Designing a Minibinder for Fructose PTS Transporter Subunit IIA

This site on fructose PTS transporter subunit IIA poses a mixed chemical problem: greasy helical side chains lie beside charged groups and polar loops, and a binder must cover the former without stranding the latter. Nothing here has been made or tested, so all structures and binding outcomes are computed.

Target sequence: MLISKKLINMNIQADNKNGIIDQLAILANADSRLNDLDTFRQAVYDREAEVSTSLGYSVAVPHGKTDAVREPFVCFAKSTKGVMWNKQLVHLVFMIGVPLDAEGNDYLNILANIARNIMNEEFRDDLFKTTDKNQVINIINNGEKEG

Starting binder, 75 residues: MEALREFLEEMEELGRNNPEYADYEGFRNVVGFAPQILEYEDALKDEELAEEFLEIFERMLEHIKRKVEERERRQ

Modelled complex:
Amino acid sequence: MLISKKLINMNIQADNKNGIIDQLAILANADSRLNDLDTFRQAVYDREAEVSTSLGYSVAVPHGKTDAVREPFVCFAKSTKGVMWNKQLVHLVFMIGVPLDAEGNDYLNILANIARNIMNEEFRDDLFKTTDKNQVINIINNGEKEG
Amino acid sequence: MEALREFLEEMEELGRNNPEYADYEGFRNVVGFAPQILEYEDALKDEELAEEFLEIFERMLEHIKRKVEERERRQ
């Protein structure tokens, strides 16, 4: 339930990080994860403007905590060309939405799963090689269970 | 809980006080995680989750230092 195949873009094309955020927010809205698309996009933009969410490993985690989110969700995107994200070239994006009334555990559990997985070079290589959205979903969900 | 918070605050301060550390990709990666977590530090009252992050970051620092050293040896 955290992520579905509809929340995955296996080869996203954008000129900048806001283009990535826009496209993933549209997927989240179409999968009924948002109460208000524009409010969620602005929350993610505002958060990114405070301190960029690039993590290294060619990964970024743009996110928003807002009442425009119905339940916690994750979008995943892979960019073959990469996009500049605060002076780093990013190829893997995990966009995270959490409701405003969440205690924060939801976001941090998601982030912990991402952190554990992206340290593993084989994991990153498998994400680049796979065309299987179900494999992506399994990795994210199983990390939460292994916790 | 205080151990993880203190660790993350120290890493942020090291980055601010030592701008030359930004030249090391491994250090930039660890510092990149701190603000993502400190925004939600009240949620780290879950001791198990806080210990998980501390363990992750200790492993990440060791792994990143090794990669930085390997890259610099090629030059």

Each variant is compared with the parent sequence, the best design up to that point.

1. The binder's Gln36 hydrogen-bonds to target Arg47, its His63 grazes target Tyr57, and its Val-bound Ile64 has no steady contact. After Q36E, H63D and I64V, does predicted binding go down? No, it goes up, and this variant becomes the parent sequence. Glu36 forms a salt bridge with Arg47 and reaches the target's His63 and Tyr107, while Asp63 hydrogen-bonds to Tyr57. Either position could account for the gain.

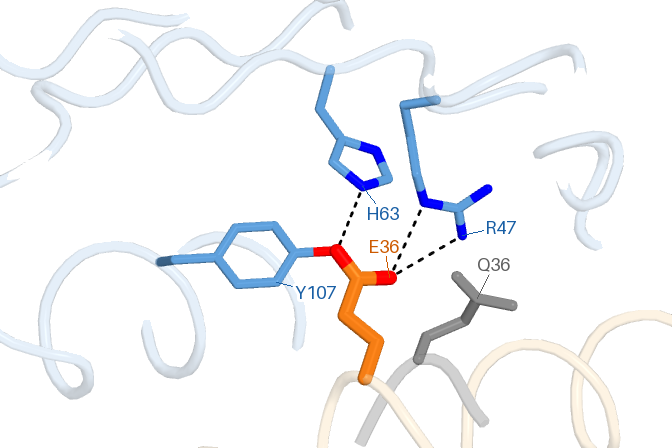
Q36E near target Arg47, His63 and Tyr107, with the old binder laid onto the new pose (old side chain gray, new orange, target residues blue). Throughout, dashed lines are the polar contacts of just the one model drawn; the discussion ignores those that don't recur across predictions.

2. Binder Ala43 touches target Gly104 and Asn105, Leu44 touches target Leu108, and Glu55 pairs with target Arg116. Is the A43F, L44K, E55K variant predicted to bind more tightly or more loosely? More loosely, with no reliable pose. Crowding, charge beside a leucine, or repulsion from Arg116 could each be responsible.

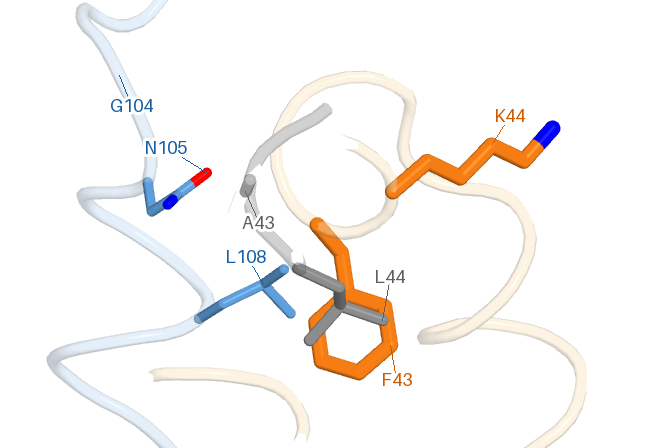
A43F and L44K beside target Gly104, Asn105 and Leu108.

3. Binder Asn29 hydrogen-bonds to target Ser54, while Ile37 and Phe53 meet target Leu108, with Phe53 also covering Leu111 and Ala112. Would N29R, I37E and F53M give a firmer modelled hold? No, a far looser one, without a dependable pose. Lost hydrogen bonds or a charge against the greasy patch are plausible causes.

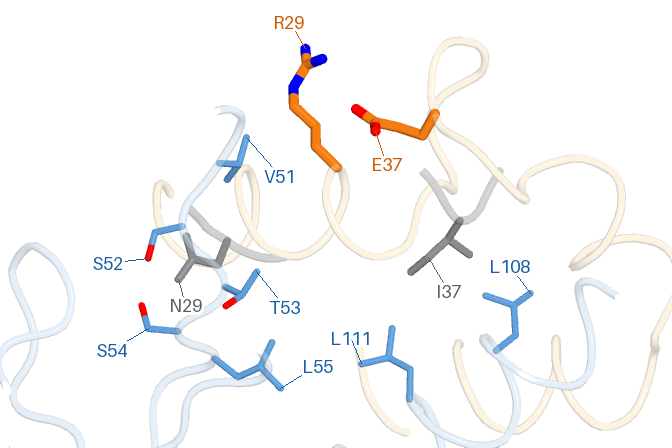
N29R and I37E laid onto the earlier pose, with target Val51 to Leu55, Leu108 and Leu111.

4. Binder Phe7 and Ala34 have no steady target contact, and Ile37 rests on target Leu108. Do F7L, A34L and I37V reduce predicted affinity? No, it rises greatly, making this the parent sequence. Val37 keeps Leu108, and the other two still lack steady contacts. Binder Glu25 trades target Ser54 for hydrogen bonds to Asn86 and the Lys87 backbone. Repacking within the binder may seat it better, though no single mutation can be credited.

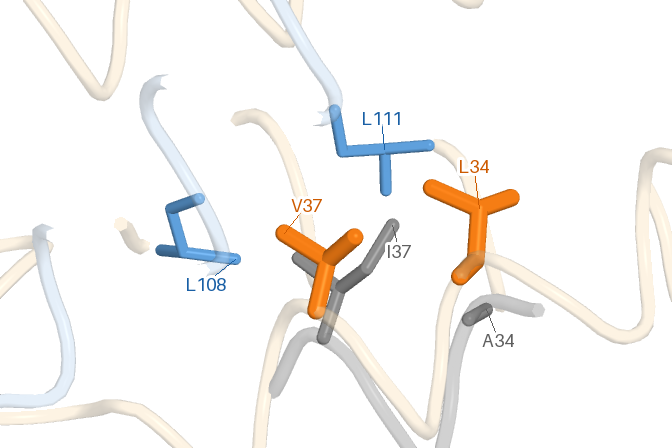
I37V and A34L near target Leu108 and Leu111.

5. Binder Phe53 covers target Leu108, Leu111 and Ala112; Arg59 hydrogen-bonds to the target's Met119 backbone; and Met60 spans target Leu55, Tyr57, Ala115, Ile118 and Met119. Which word fits predicted binding after F53Y, R59H and M60I, stronger or weaker? Weaker. Tyr53 adds backbone hydrogen bonds, but His59 loses its own and Ile60 reaches only Met119. The shorter reach at position 60 may outweigh the additions.

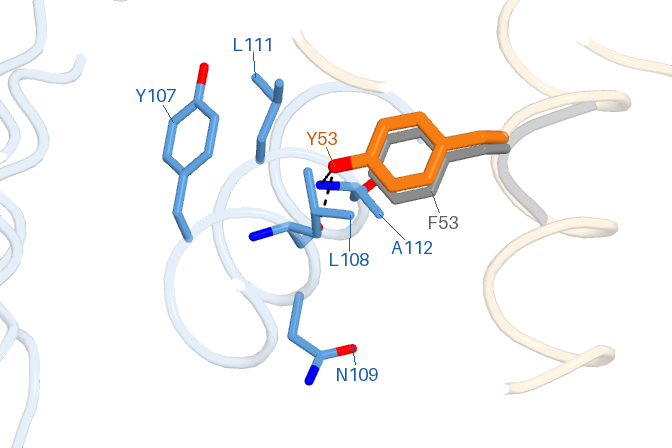
F53Y among target Tyr107, Leu108, Asn109, Leu111 and Ala112.

6. Binder Pro35 sits in a helix, without steady target contact. Does P35A leave predicted affinity unchanged? No, affinity increases, and this becomes the parent sequence. Ala35 gains no contact and a few are lost elsewhere, so contacts do not explain the result. Alanine may steady the helix, since proline lacks a backbone NH.

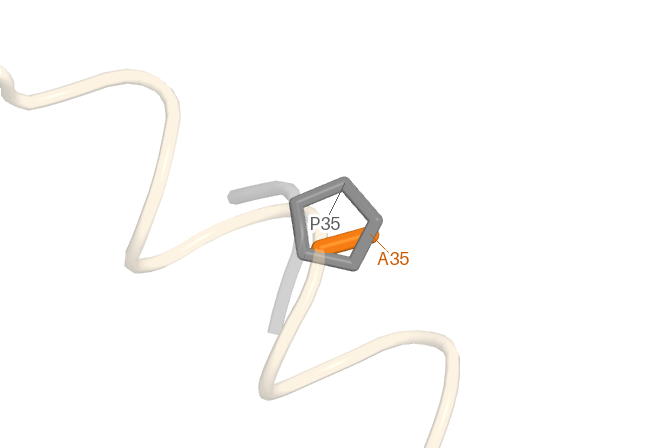
P35A, with no target residue close enough to be drawn.

7. Binder Arg28 brushes target Val51, Asn29 hydrogen-bonds to target Ser54, and Glu36 engages target Arg47, His63 and Tyr107. After R28A, N29Y and E36F, does predicted binding fall? Yes, steeply. The pose shifts, with Tyr29 moving toward the target's Tyr57 and Met119, and Phe36 toward its Val61 and Ile96. These new contacts apparently cannot replace the original polar anchors.

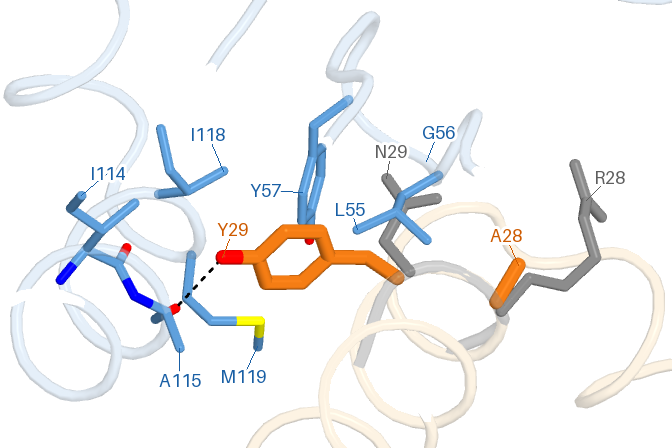
N29Y and R28A, with the old binder laid onto the new pose, near target Leu55, Tyr57, Ala115 and Met119.

8. Binder Glu25 hydrogen-bonds to target Asn86 and Lys87, Tyr40 lies against target Gly104, Tyr107 and Leu108, and Ala43 meets target Asn105. Do E25S, Y40L and A43L tighten or loosen modelled binding? They loosen it greatly, leaving no trustworthy pose. Serine may be too short, and the leucines may fit poorly.

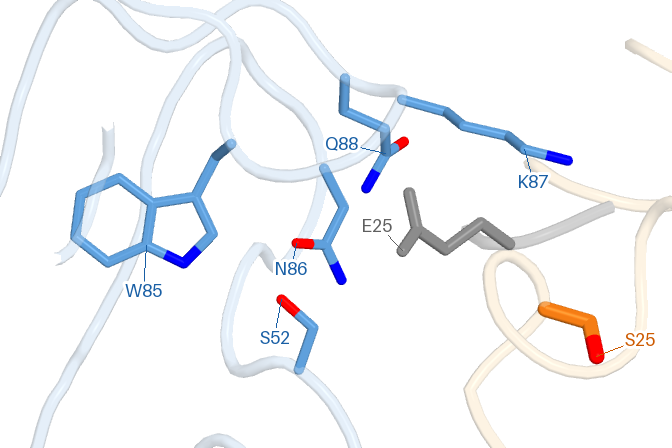
E25S laid onto the earlier pose, with target Ser52 and Trp85 to Gln88.

9. Binder Glu36 forms a salt bridge with target Arg47 and hydrogen-bonds to target His63 and Tyr107. With E36Y, would the predicted hold be firmer? No, about as firm as before, so the parent sequence stays. Tyr36 touches the same residues and keeps a hydrogen bond to Tyr107, suggesting that the salt bridge is replaceable.

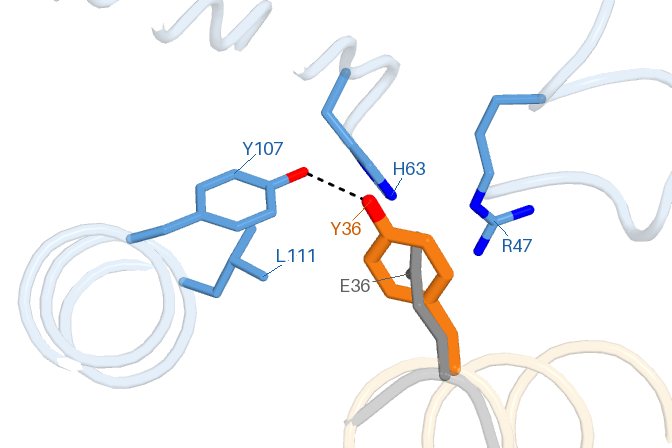
E36Y with target Arg47, His63, Tyr107 and Leu111.

10. Binder Glu36 pairs with target Arg47, Val37 touches target Leu108, and Ile56 nestles among target Ala112, Ala115, Arg116 and Met119. Do E36L, V37I and I56Y lower predicted affinity? Yes, sharply, and no credible pose emerges. Leucine's side chain cannot hydrogen-bond, and tyrosine may overfill position 56. Ile37, present in earlier parent sequences, seems a less likely cause.

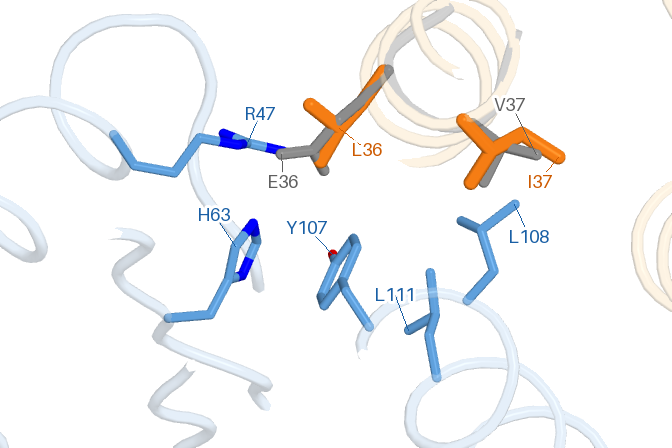
E36L and V37I laid onto the earlier pose, with target Arg47, His63, Tyr107, Leu108 and Leu111.

11. Binder Glu25 holds target Asn86 and Lys87, Gly26 skims target Gln88, and Ile56 sits against the target helix bearing Ala112 and Met119. Is computed binding stronger or weaker with E25T, G26N and I56Q? Much weaker, in a different pose. Thr25 has no steady contact, Asn26 meets target Gly56 and Tyr57, and Gln56 only hydrogen-bonds to target Arg116. Losing polar and greasy footholds together probably displaces the binder.

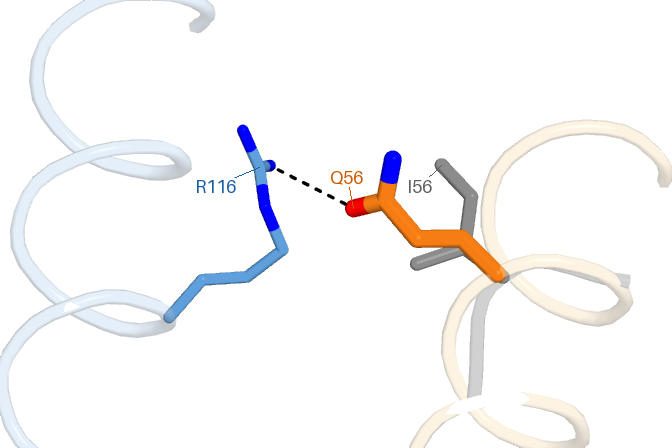
I56Q beside target Arg116, with the old binder laid onto the new pose.

12. Binder Asn29 touches target Val51 and Ser52 and hydrogen-bonds to both the side chain and backbone of Ser54. Does N29W leave predicted affinity intact? No, it drops heavily. Trp29 lies along target Thr53 to Leu55 and bonds to the Thr53 backbone, but the Ser54 bonds vanish, and binder Phe33 loses target Thr53 and His63. This loop seems to suit a compact polar amide better than a bulky ring.

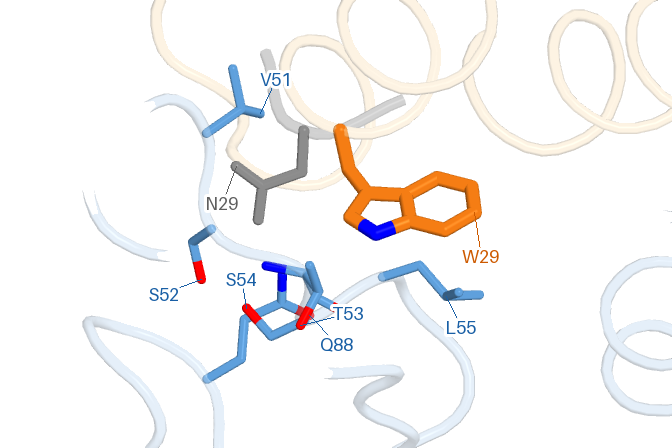
N29W beside target Val51 to Leu55 and Gln88.

13. Binder Arg28 only just reaches target Val51. Does predicted binding go down after R28K? No, it stays level, and the parent sequence is kept. Lys28 makes the same faint contact, as might be expected of a like-charged swap at the rim.

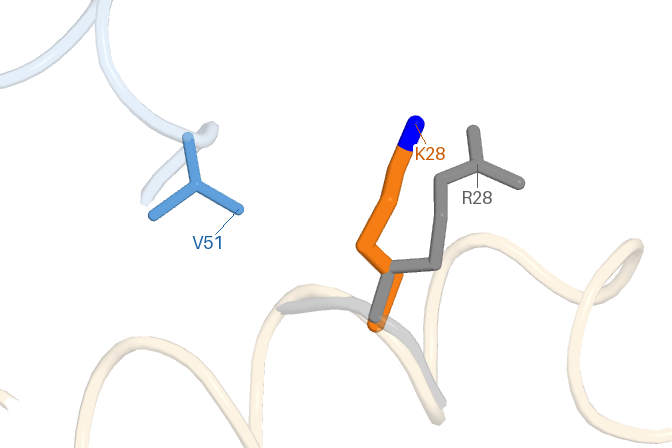
R28K near target Val51.

14. Binder Val37 meets target Leu108, Arg59 rests on target Met119, and Asp63 hydrogen-bonds to target Tyr57. Should V37N, R59H and D63Y bind more tightly or more loosely? Far more loosely, by prediction, with no convincing pose. A polar group against Leu108 or added bulk beside Tyr57 may be to blame.

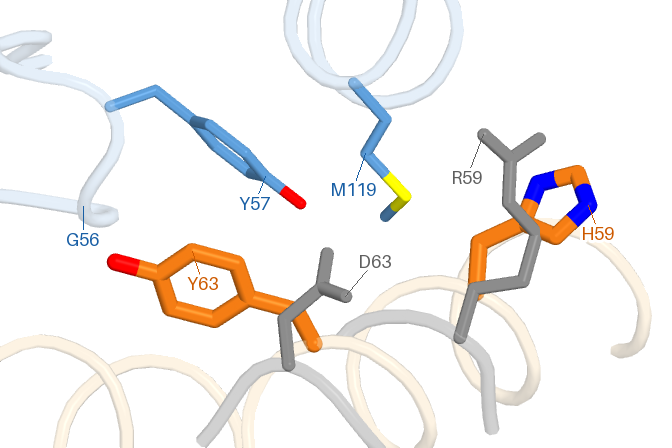
D63Y and R59H with target Gly56, Tyr57 and Met119.

15. Binder Asn29 bonds to target Ser54, while Val37 and Phe53 help cover target Leu108. Would N29L, V37I and F53H strengthen the modelled grip? No, they weaken it severely, and the pose is uncertain. Leucine gives up the amide's hydrogen bonds, and histidine brings polarity to a greasy surface; either could matter.

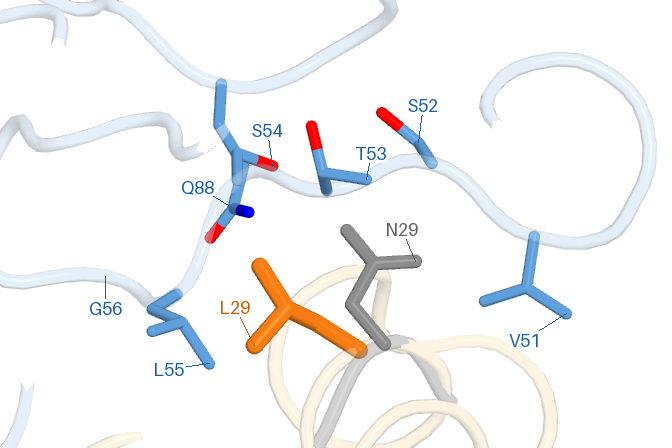
N29L laid onto the earlier pose, with target Val51 to Gly56 and Gln88.

16. Binder Val30 lightly contacts target Leu55. Does V30M reduce predicted affinity? No, it seems steady, and the parent sequence stands. Met30 makes no lasting contact, suggesting that this position contributes little.

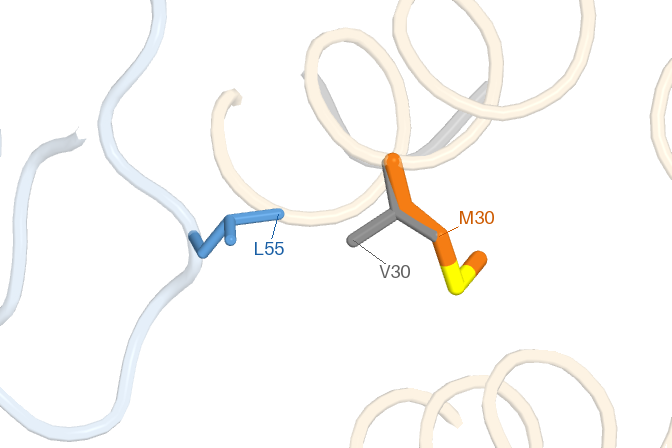
V30M near target Leu55.

The best design is variant 6, which carries F7L, A34L, P35A, Q36E, I37V, H63D and I64V. It has a confidently modelled interface and is predicted to bind far better than the starting binder.

Final sequence: MEALRELLEEMEELGRNNPEYADYEGFRNVVGFLAEVLEYEDALKDEELAEEFLEIFERMLEDVKRKVEERERRQ

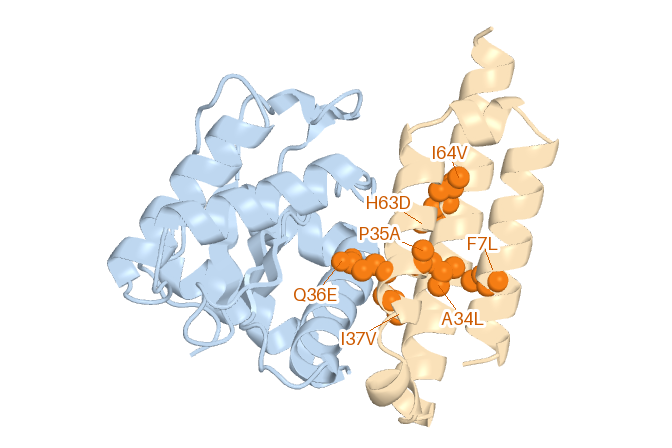
The final complex, with the target pale blue, the binder pale orange and side chains that differ from the start as orange spheres.

The predictions favor a hydrophobic center with polar edges. Binder Phe33, Val37, Tyr40, Leu44, Leu49 and Phe53 cover the target's Leu108 and Leu111 patch, while Ile56 and the long, flexible Met60 extend toward its Ala115 and Met119. At the edges, the models favor Asn29 for target Ser54, Glu25 for target Asn86 and Lys87, Asp63 for target Tyr57, and a hydrogen-bonding glutamate or tyrosine at position 36 beside target Arg47 and Tyr107. Binder Glu52 pairs with target Arg116.

The clearest things to avoid are proline at binder position 35 and tryptophan at 29, each examined alone. Polar replacements at 37, 53 and 56, bulk at 43 and short side chains at 25 also look unfavorable, although that evidence comes only from combined mutations.